# Side-chain swaps in a minibinder against an alpha-L-rhamnosidase domain protein

The target was the alpha-L-rhamnosidase C-terminal domain-containing protein from Actinoplanes couchii.

Target sequence, possibly a single domain: MGQWFYEELAGIKPAAAGYSKITIQPLPGGQYGVEHAAASVDTVRGLIRSGWTQAKDGSLKLDVTIPANTTATVYVPATAKGKVTEGNRPAHQSTGVRYAGHRLDAEVYEVGSGTYSFRVTA

Starting minibinder: QSFRQRVLQSMVRRMAREAKRQNAHRLRQNLELRFRDGRVLILRGRFTRRSILIPVREETNEGVRTFVFRVPQ

Predicted structure:
């Protein structure tokens, strides 16, 4: 219970000391009645942001900001049939976004510094 | 005590633990939750070497409440 809040809802997790590597792994909170969660952490490398909105039909928007000299593994909640885009392109074709496989509940991407606009169809 | 109050208390504790874990003398963390019934919780954690202050804004259909949690060293 005590660890699911901003680490789980908006999903910002350190993966290396000093946030040089991070994990973005949101847990959309339908069972808790949460339709939107957003978090930010102001680190020595800059600002980390993660924010998601889930519509009633199950579609998802996930926006992330990764600071300079930082890499991130982003878990985008999606079924294997869900289509994931970033910046209005299939996410695996988007510049700076590398597909890293599907793990039961998410399409996984490796990204560097920048802003990313992930979208998942219902 | 509502579910949202328990969520708020847990969020406050988590923000304080993150500040200690980062060994940061100045850490800023913000969190916003919007619930399907229209309620909104906004937390703005501000951490210094001496104290942890977490201003909270809660918006409901009955109005807006603000308050501050202070967690001493």
């Amino acid at each position: 219970m005590g660890q699911w809040f901003y680490e789980e809802l908006a999903g910002i997790k350190p993966a290396a000391a000093g946030y040089s590597k991070i994990t973005i792994q949101p847990l959309p909170g339908g069972q808790y009645g949460v339709e939107h969660a957003a978090a930010s952490v102001d680190t020595v490398r800059g600002l980390i942001r993660s924010g998601w909105t889930q519509a009633k039909d199950g579609s998802l928007k996930l926006d992330v900001t990764i600071p300079a000299n930082t890499t991130a593994t982003v878990y985008v909640p999606a079924t294997a049939k869900g289509k994931v885009t970033e910046g209005n392109r299939p996410a695996h074709q988007s510049t700076g976004v590398r597909y890293a496989g599907h793990r039961l509940d998410a399409e996984v991407y490796e990204v560097g510094s920048g802003t990313y606009s992930f979208r998942v169809t219902a | 005590q509502s579910f949202r109050q328990r969520v708020l208390q847990s969020m406050v504790r988590r923000m304080a633990r993150e500040a200690k874990r980062q060994n940061a003398h100045r850490l800023r963390q913000n969190l916003e939750l919007r619930f399907r019934d229209g309620r909104v919780l906004i937390l703005r954690g501000r951490f210094t070497r001496r104290s942890i202050l977490i201003p909270v804004r809660e918006e409901t259909n009955e109005g807006v409440r603000t308050f501050v949690f202070r967690v001493p060293q």

Every structure and outcome here was computed rather than measured, with binding predicted from a model's scoring of the interface.

## N30L and L31K

We began on the binder's first strand, where Asn30 hydrogen-bonded to target Ser40 and Leu31 rested against target Ala39. The predicted effect of swapping both was negative. The mutant could not be placed reliably, so any reason is a guess: perhaps lysine's charge suited a nonpolar contact poorly.

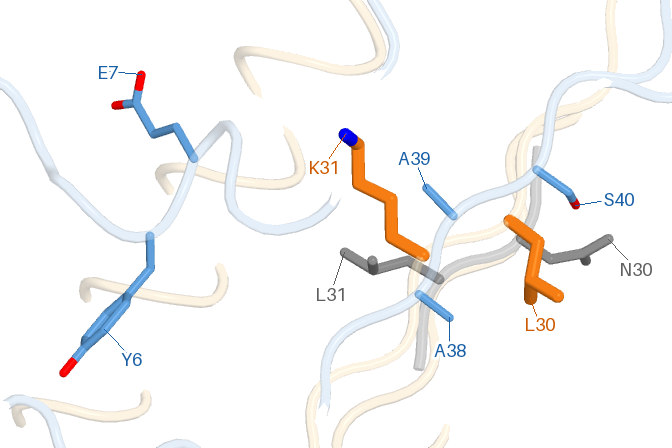
N30L and L31K near target Ala38, Ala39 and Ser40, with old side chains gray, new ones orange and target residues blue. Throughout, dashed lines are the polar contacts of just the one model drawn; the discussion ignores those that don't recur across predictions.

## R14K, L31K and L33Y

In the starting binder, helix residue Arg14 touched target Glu7, Leu31 met target Ala39, and Leu33 lay against target Leu9 and Ala37. This mutant was inferior by the score, and its position was uncertain. The recurring lysine at 31 was a suspect, though it was never tested alone.

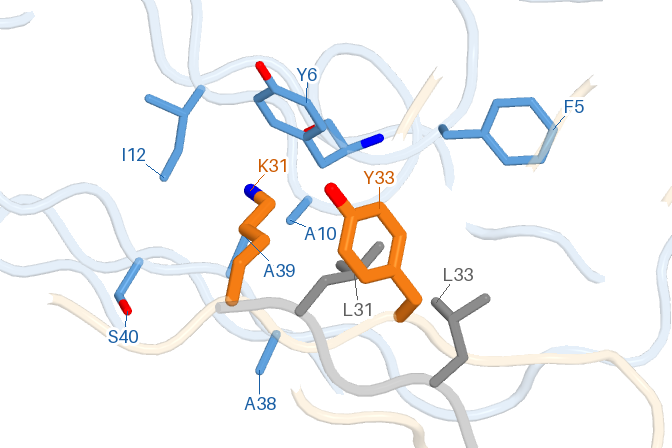
L33Y and L31K beside target Phe5, Tyr6 and Ala39.

## R14K and F35L

Next, lysine again replaced the arginine beside target Glu7, while leucine replaced binder Phe35, which covered target Gly33 and Val34. The pair was expected to reduce affinity. No dependable complex emerged to show why, and the starting sequence remained the working design.

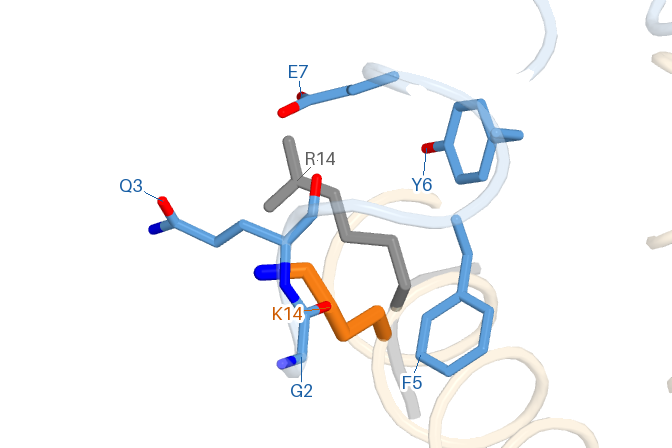
R14K with target Phe5, Tyr6 and Glu7.

## M11F and R34D

Binder Met11 had no lasting target contact. Binder Arg34 paired its backbone with target Glu35 and His36, leaned on both, and formed a salt bridge to that glutamate. These swaps were predicted to be very helpful, and the mutant became the working design.

Binder Asp34 kept the backbone bonds and the packing against target His36, but lost the salt bridge. Binder Phe11 made no steady contact, and Leu31 left target Ala39. The contacts did not explain the gain, and neither swap could be credited alone.

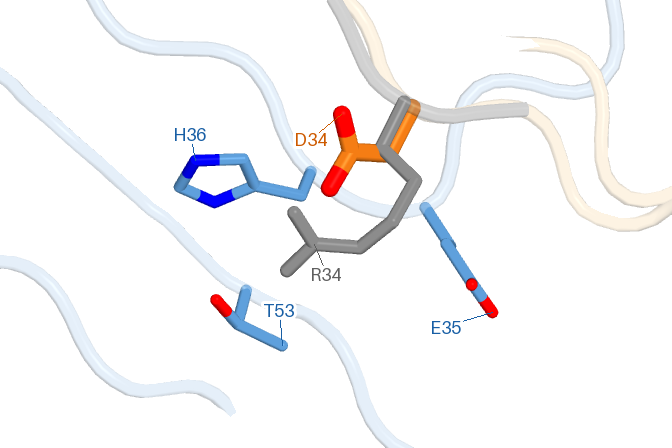
R34D beside target Glu35, His36 and Thr53.

## S10W and F35Y

Binder Ser10 sat against target Phe5, and binder Phe35 against target Gly33 and Val34. Enlarging both had a strongly negative predicted effect. With no trustworthy structure, crowding by the tryptophan or the added hydroxyl was only a possibility.

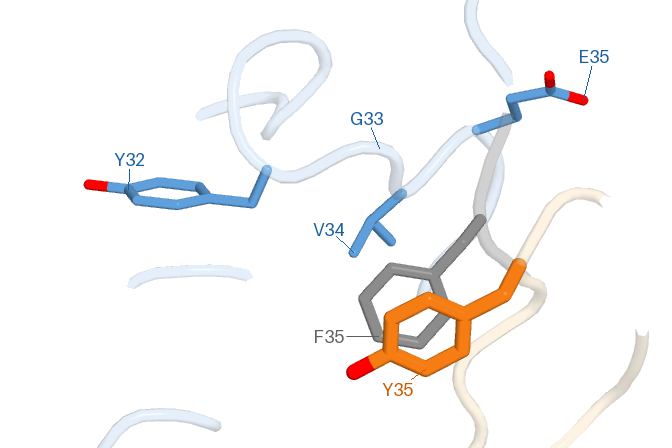
F35Y alongside target Tyr32, Gly33 and Val34.

## S10Y, Q22Y and Q29T

Here binder Ser10 touched target Phe5, binder Gln22 touched target Tyr19, and binder Gln29 grazed target Ser40 and Val41. By the score, the mutant was far inferior.

Yet it made contacts: Tyr10 with target Tyr6 and Glu7, Tyr22 with target Pro14, Ala17 and Tyr19, and Thr29 with target Val41. Binder Arg14, however, lost its packing against target Glu7. A large ring at position 10 may have displaced the helix, which would fit the tryptophan result too.

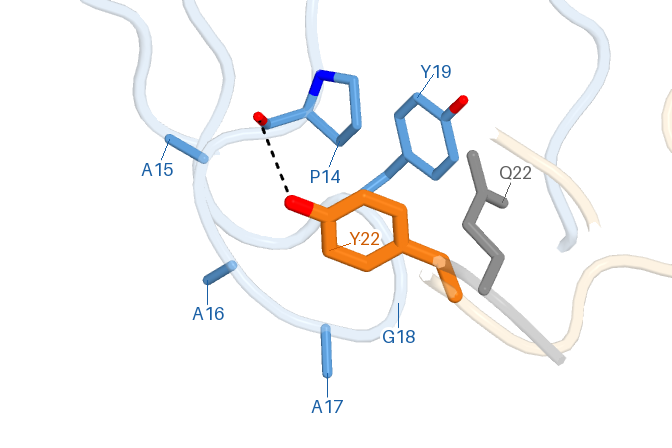
Q22Y near target Pro14, Ala17 and Tyr19.

## E18D and F35S

Binder Glu18 hydrogen-bonded to target Tyr19, while binder Phe35 lay over target Gly33 and Val34. Shortening both was expected to reduce affinity sharply. No reliable pose was found; aspartate may have lacked the reach, or serine the nonpolar surface.

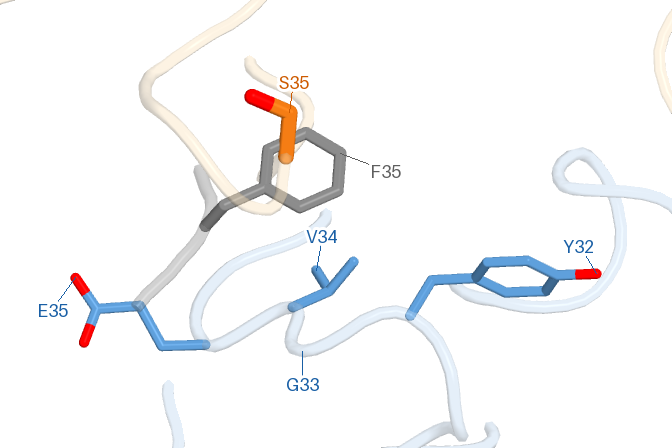
F35S with target Gly33, Val34 and Glu35.

## E18S and F35V

The same binder positions, facing target Tyr19 and target Gly33 and Val34, now received serine and valine. This was predicted to be very harmful, again leaving the complex uncertain. Keeping position 35 hydrophobic was evidently insufficient in this pairing.

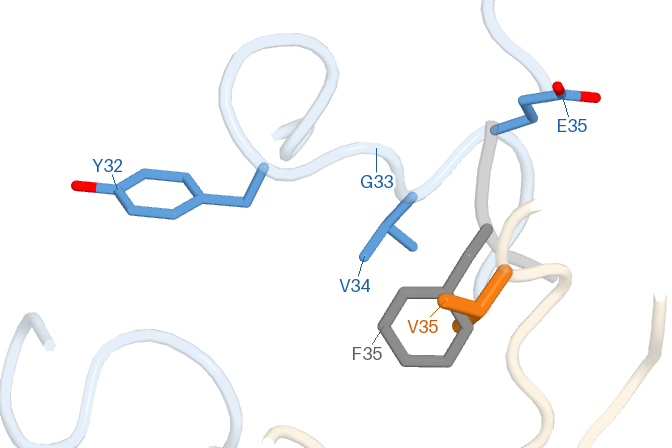
F35V with target Tyr32, Gly33 and Val34.

## L27A and R28L

Binder Leu27 brushed target Val41 and Asp42, and binder Arg28 paired backbones with that aspartate. The predicted effect was strongly negative. Both new residues preserved those contacts. Elsewhere the binder gained packing against target Phe5, Tyr6 and Val41, while its Gln22 left target Tyr19, suggesting an unfavorable shift in how it sat.

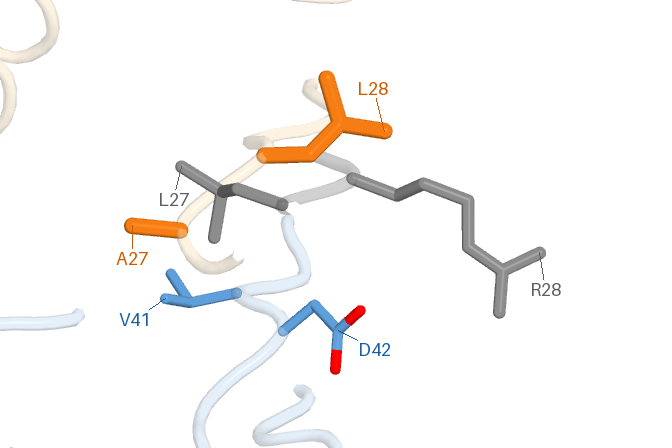
L27A and R28L opposite target Val41 and Asp42.

## E18Q and R39V

Binder Glu18 held its hydrogen bond to target Tyr19, whereas Arg39, on the binder's second strand, had no steady partner on the target. The mutant was inferior by the score. Its Gln18 only skimmed target Tyr19, although packing appeared elsewhere. A carboxylate accepts hydrogen bonds better than an amide, a plausible reason, but R39V may also have mattered.

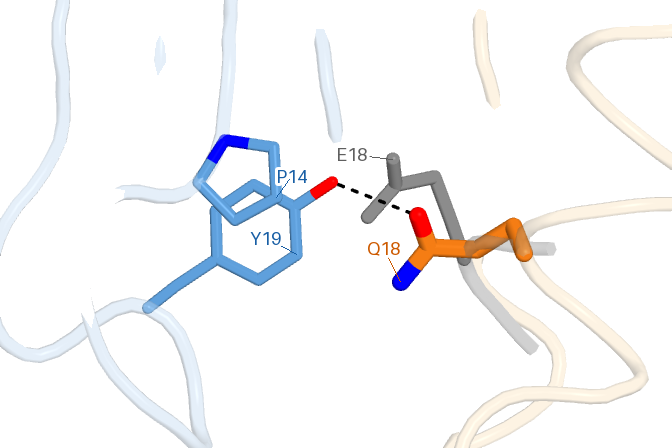
E18Q near target Pro14 and Tyr19.

## R14Q, Q29N and L33F

Binder Arg14 touched target Glu7 and bonded to the backbone of target Ile12. Binder Gln29 grazed target Ser40 and Val41, and binder Leu33 nestled against target Leu9 and Ala37. Together the swaps were expected to reduce affinity greatly. The placement was unreliable, but phenylalanine, like tyrosine earlier, may have been too bulky at 33.

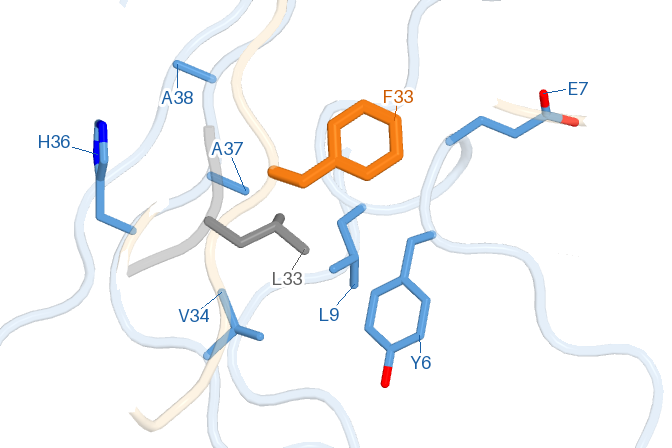
L33F among target Leu9, Val34 and Ala37.

## R14Y and A24L

Tyrosine now replaced the arginine that met target Glu7 and Ile12, and leucine replaced Ala24, a binder loop residue without a steady contact. The predicted effect was positive, and both swaps entered the working design.

Binder Tyr14 kept the old interactions, added packing against target Tyr6 and Val41, and hydrogen-bonded to target Tyr19. Binder Leu24 reached target Val44. Around target Tyr6, binder Phe11, Gln29 and Leu31 took over from Phe3 and Val7. Better enclosure of that ring probably helped, though the swaps were not separated.

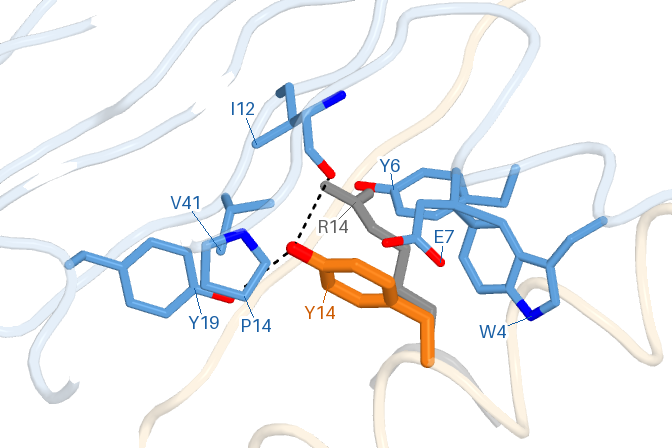
R14Y amid target Tyr6, Glu7, Ile12, Tyr19 and Val41.

## E18Q, N30S and D37N

Binder Glu18 and Asn30 hydrogen-bonded to target Tyr19 and Ser40, respectively; binder Asp37 had no regular contact. Swapping all three was predicted to be very harmful. No credible pose resulted, though the earlier E18Q mutant cast suspicion on losing the glutamate.

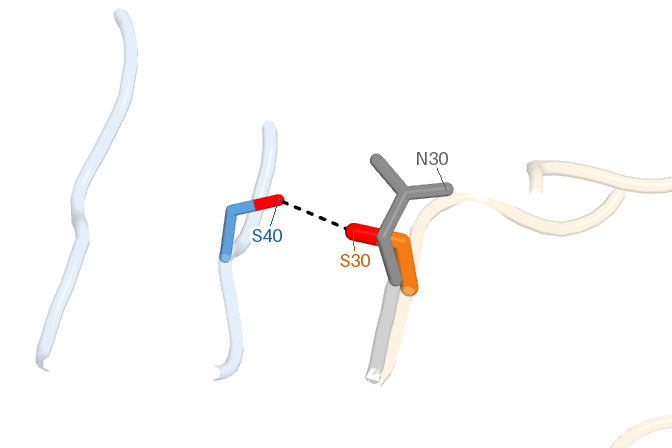
N30S opposite target Ser40.

## R17E, L31N and R36S

Binder Arg17 formed a salt bridge with target Glu7, and binder Leu31 touched target Tyr6. Binder Arg36 paired backbones with target Gly33 and lay along target Glu35. This mutant proved far inferior by the score and had no well-defined placement. Removing hydrophobic packing and positive charges together may have been too much.

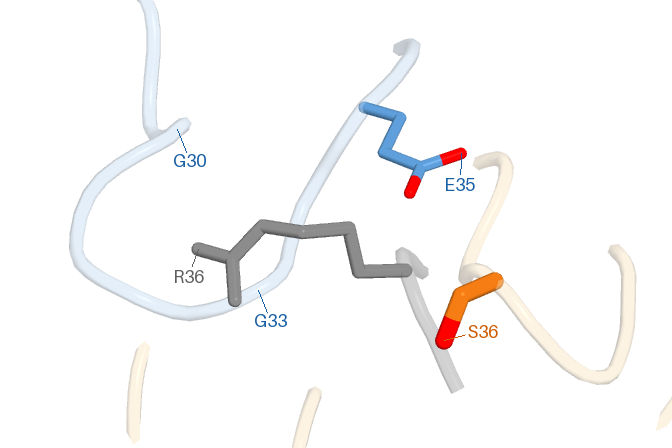
R36S near target Gly33 and Glu35.

## F3L and E32F

Binder Phe3 contacted target Phe5, Tyr32 and Val34, while binder Glu32 touched target His36 and paired backbones with target Ala38. The swaps were expected to reduce affinity. Binder Phe32 merely kept the existing contacts, Leu3 reached only target Phe5, and Leu24 left target Val44. Lost packing was the likely cost.

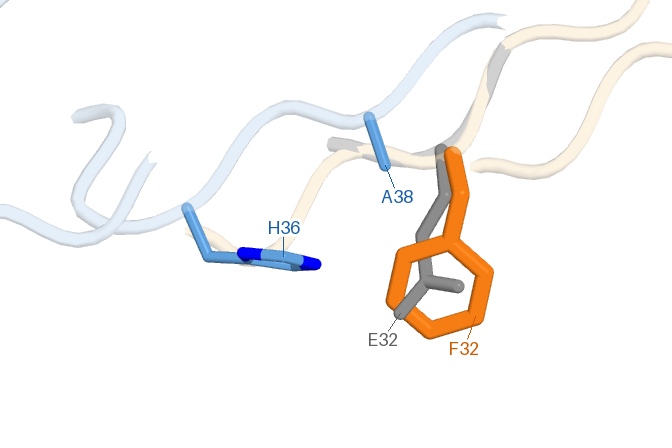
E32F beside target His36 and Ala38.

## Q29G, N30E and D34P

Along the binder strand, Gln29 touched target Tyr6 and Val41, Asn30 bonded to target Ser40, and Asp34 paired with target Glu35 and His36. A strongly negative effect was predicted, with no dependable structure. Proline lacks a backbone NH and glycine favors flexibility, so strand pairing may have suffered.

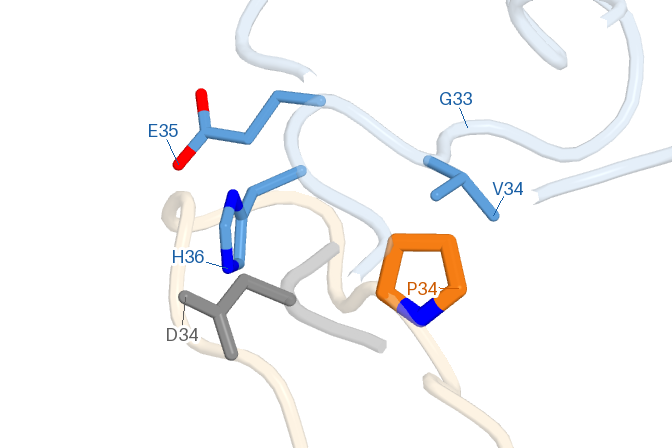
D34P opposite target Glu35 and His36.

## R17E, Q29V and N30S

These swaps altered binder Arg17, salt-bridged to target Glu7; Gln29, against target Tyr6 and Val41; and Asn30, bonded to target Ser40. The combination was expected to enhance affinity and became the working design.

Binder Val29 still touched target Tyr6, and Ser30 retained the bonds to target Ser40. Binder Gln22 gained hydrogen bonds to the backbone of target Ala15 and Ala16 and packed against target Ala17, while Leu24 left target Val44. Those gains, or valine's preference for strands, perhaps outweighed the like charges of binder Glu17 and target Glu7. Notice that R17E and N30S had each appeared in a losing mutant.

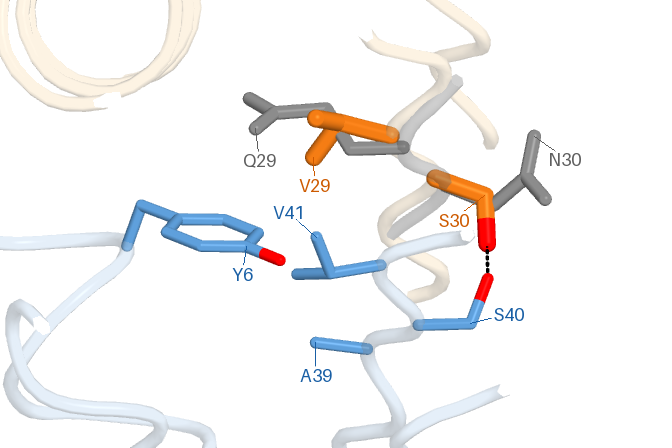
Q29V and N30S with target Tyr6, Ser40 and Val41.

## Y14H and L27E

Binder Tyr14 lay against target Tyr6, Glu7 and Val41, and binder Leu27 shared that valine. The swaps were predicted to be very harmful. Binder His14 touched target Trp4, Tyr6 and Glu7 but missed Val41, which binder Glu27 only grazed. Binder Ser10 and Gln22 lost hydrogen bonds, and Glu18 approached the like-charged target Glu7. More polar side chains probably suited the surface around that valine poorly.

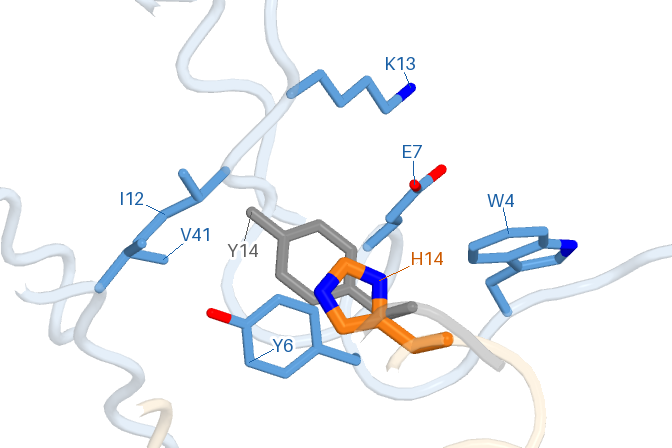
Y14H among target Trp4, Tyr6, Glu7 and Val41.

## M11F, R14Y, R17E, A24L, Q29V, N30S and R34D together

The best design carried these swaps. It was far superior to the start by the score, and its interface was modelled with confidence.

Final sequence: QSFRQRVLQSFVRYMAEEAKRQNLHRLRVSLELDFRDGRVLILRGRFTRRSILIPVREETNEGVRTFVFRVPQ

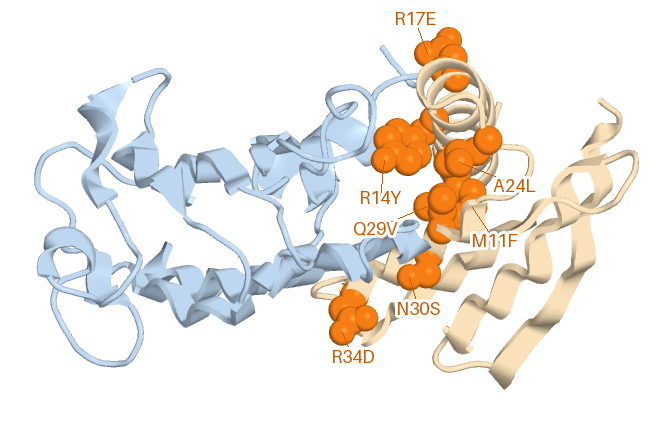
The whole final complex, with the target pale blue, the binder pale orange and side chains differing from the start as orange spheres.

So what did the predictions favor? Because swaps always came in groups, each preference is an inference. The foundation was backbone pairing, from binder positions 28, 30, 32, 34 and 36 to the target stretch between Gly33 and Asp42. Along it, the favored designs had serine or asparagine at 30 for target Ser40, leucine at 33 for target Leu9 and Ala37, aspartate at 34, and phenylalanine at 35 for target Gly33 and Val34.

The predictions also favored aromatic and aliphatic side chains around target Tyr6 and Val41, supplied by binder Phe11, Tyr14, Leu27, Val29 and Leu31. Early in the binder helix, Phe3 and a small Ser10 met target Phe5. Further along, Glu18 and Gln22 offered hydrogen bonds to the target loop from Ala15 to Tyr19.

The changes to avoid in the binder, by these predictions, were large rings at 10 or 33, polar residues at 31, smaller or charged ones at 27, glycine or proline in the pairing strand, and the loss of Glu18 or Phe35.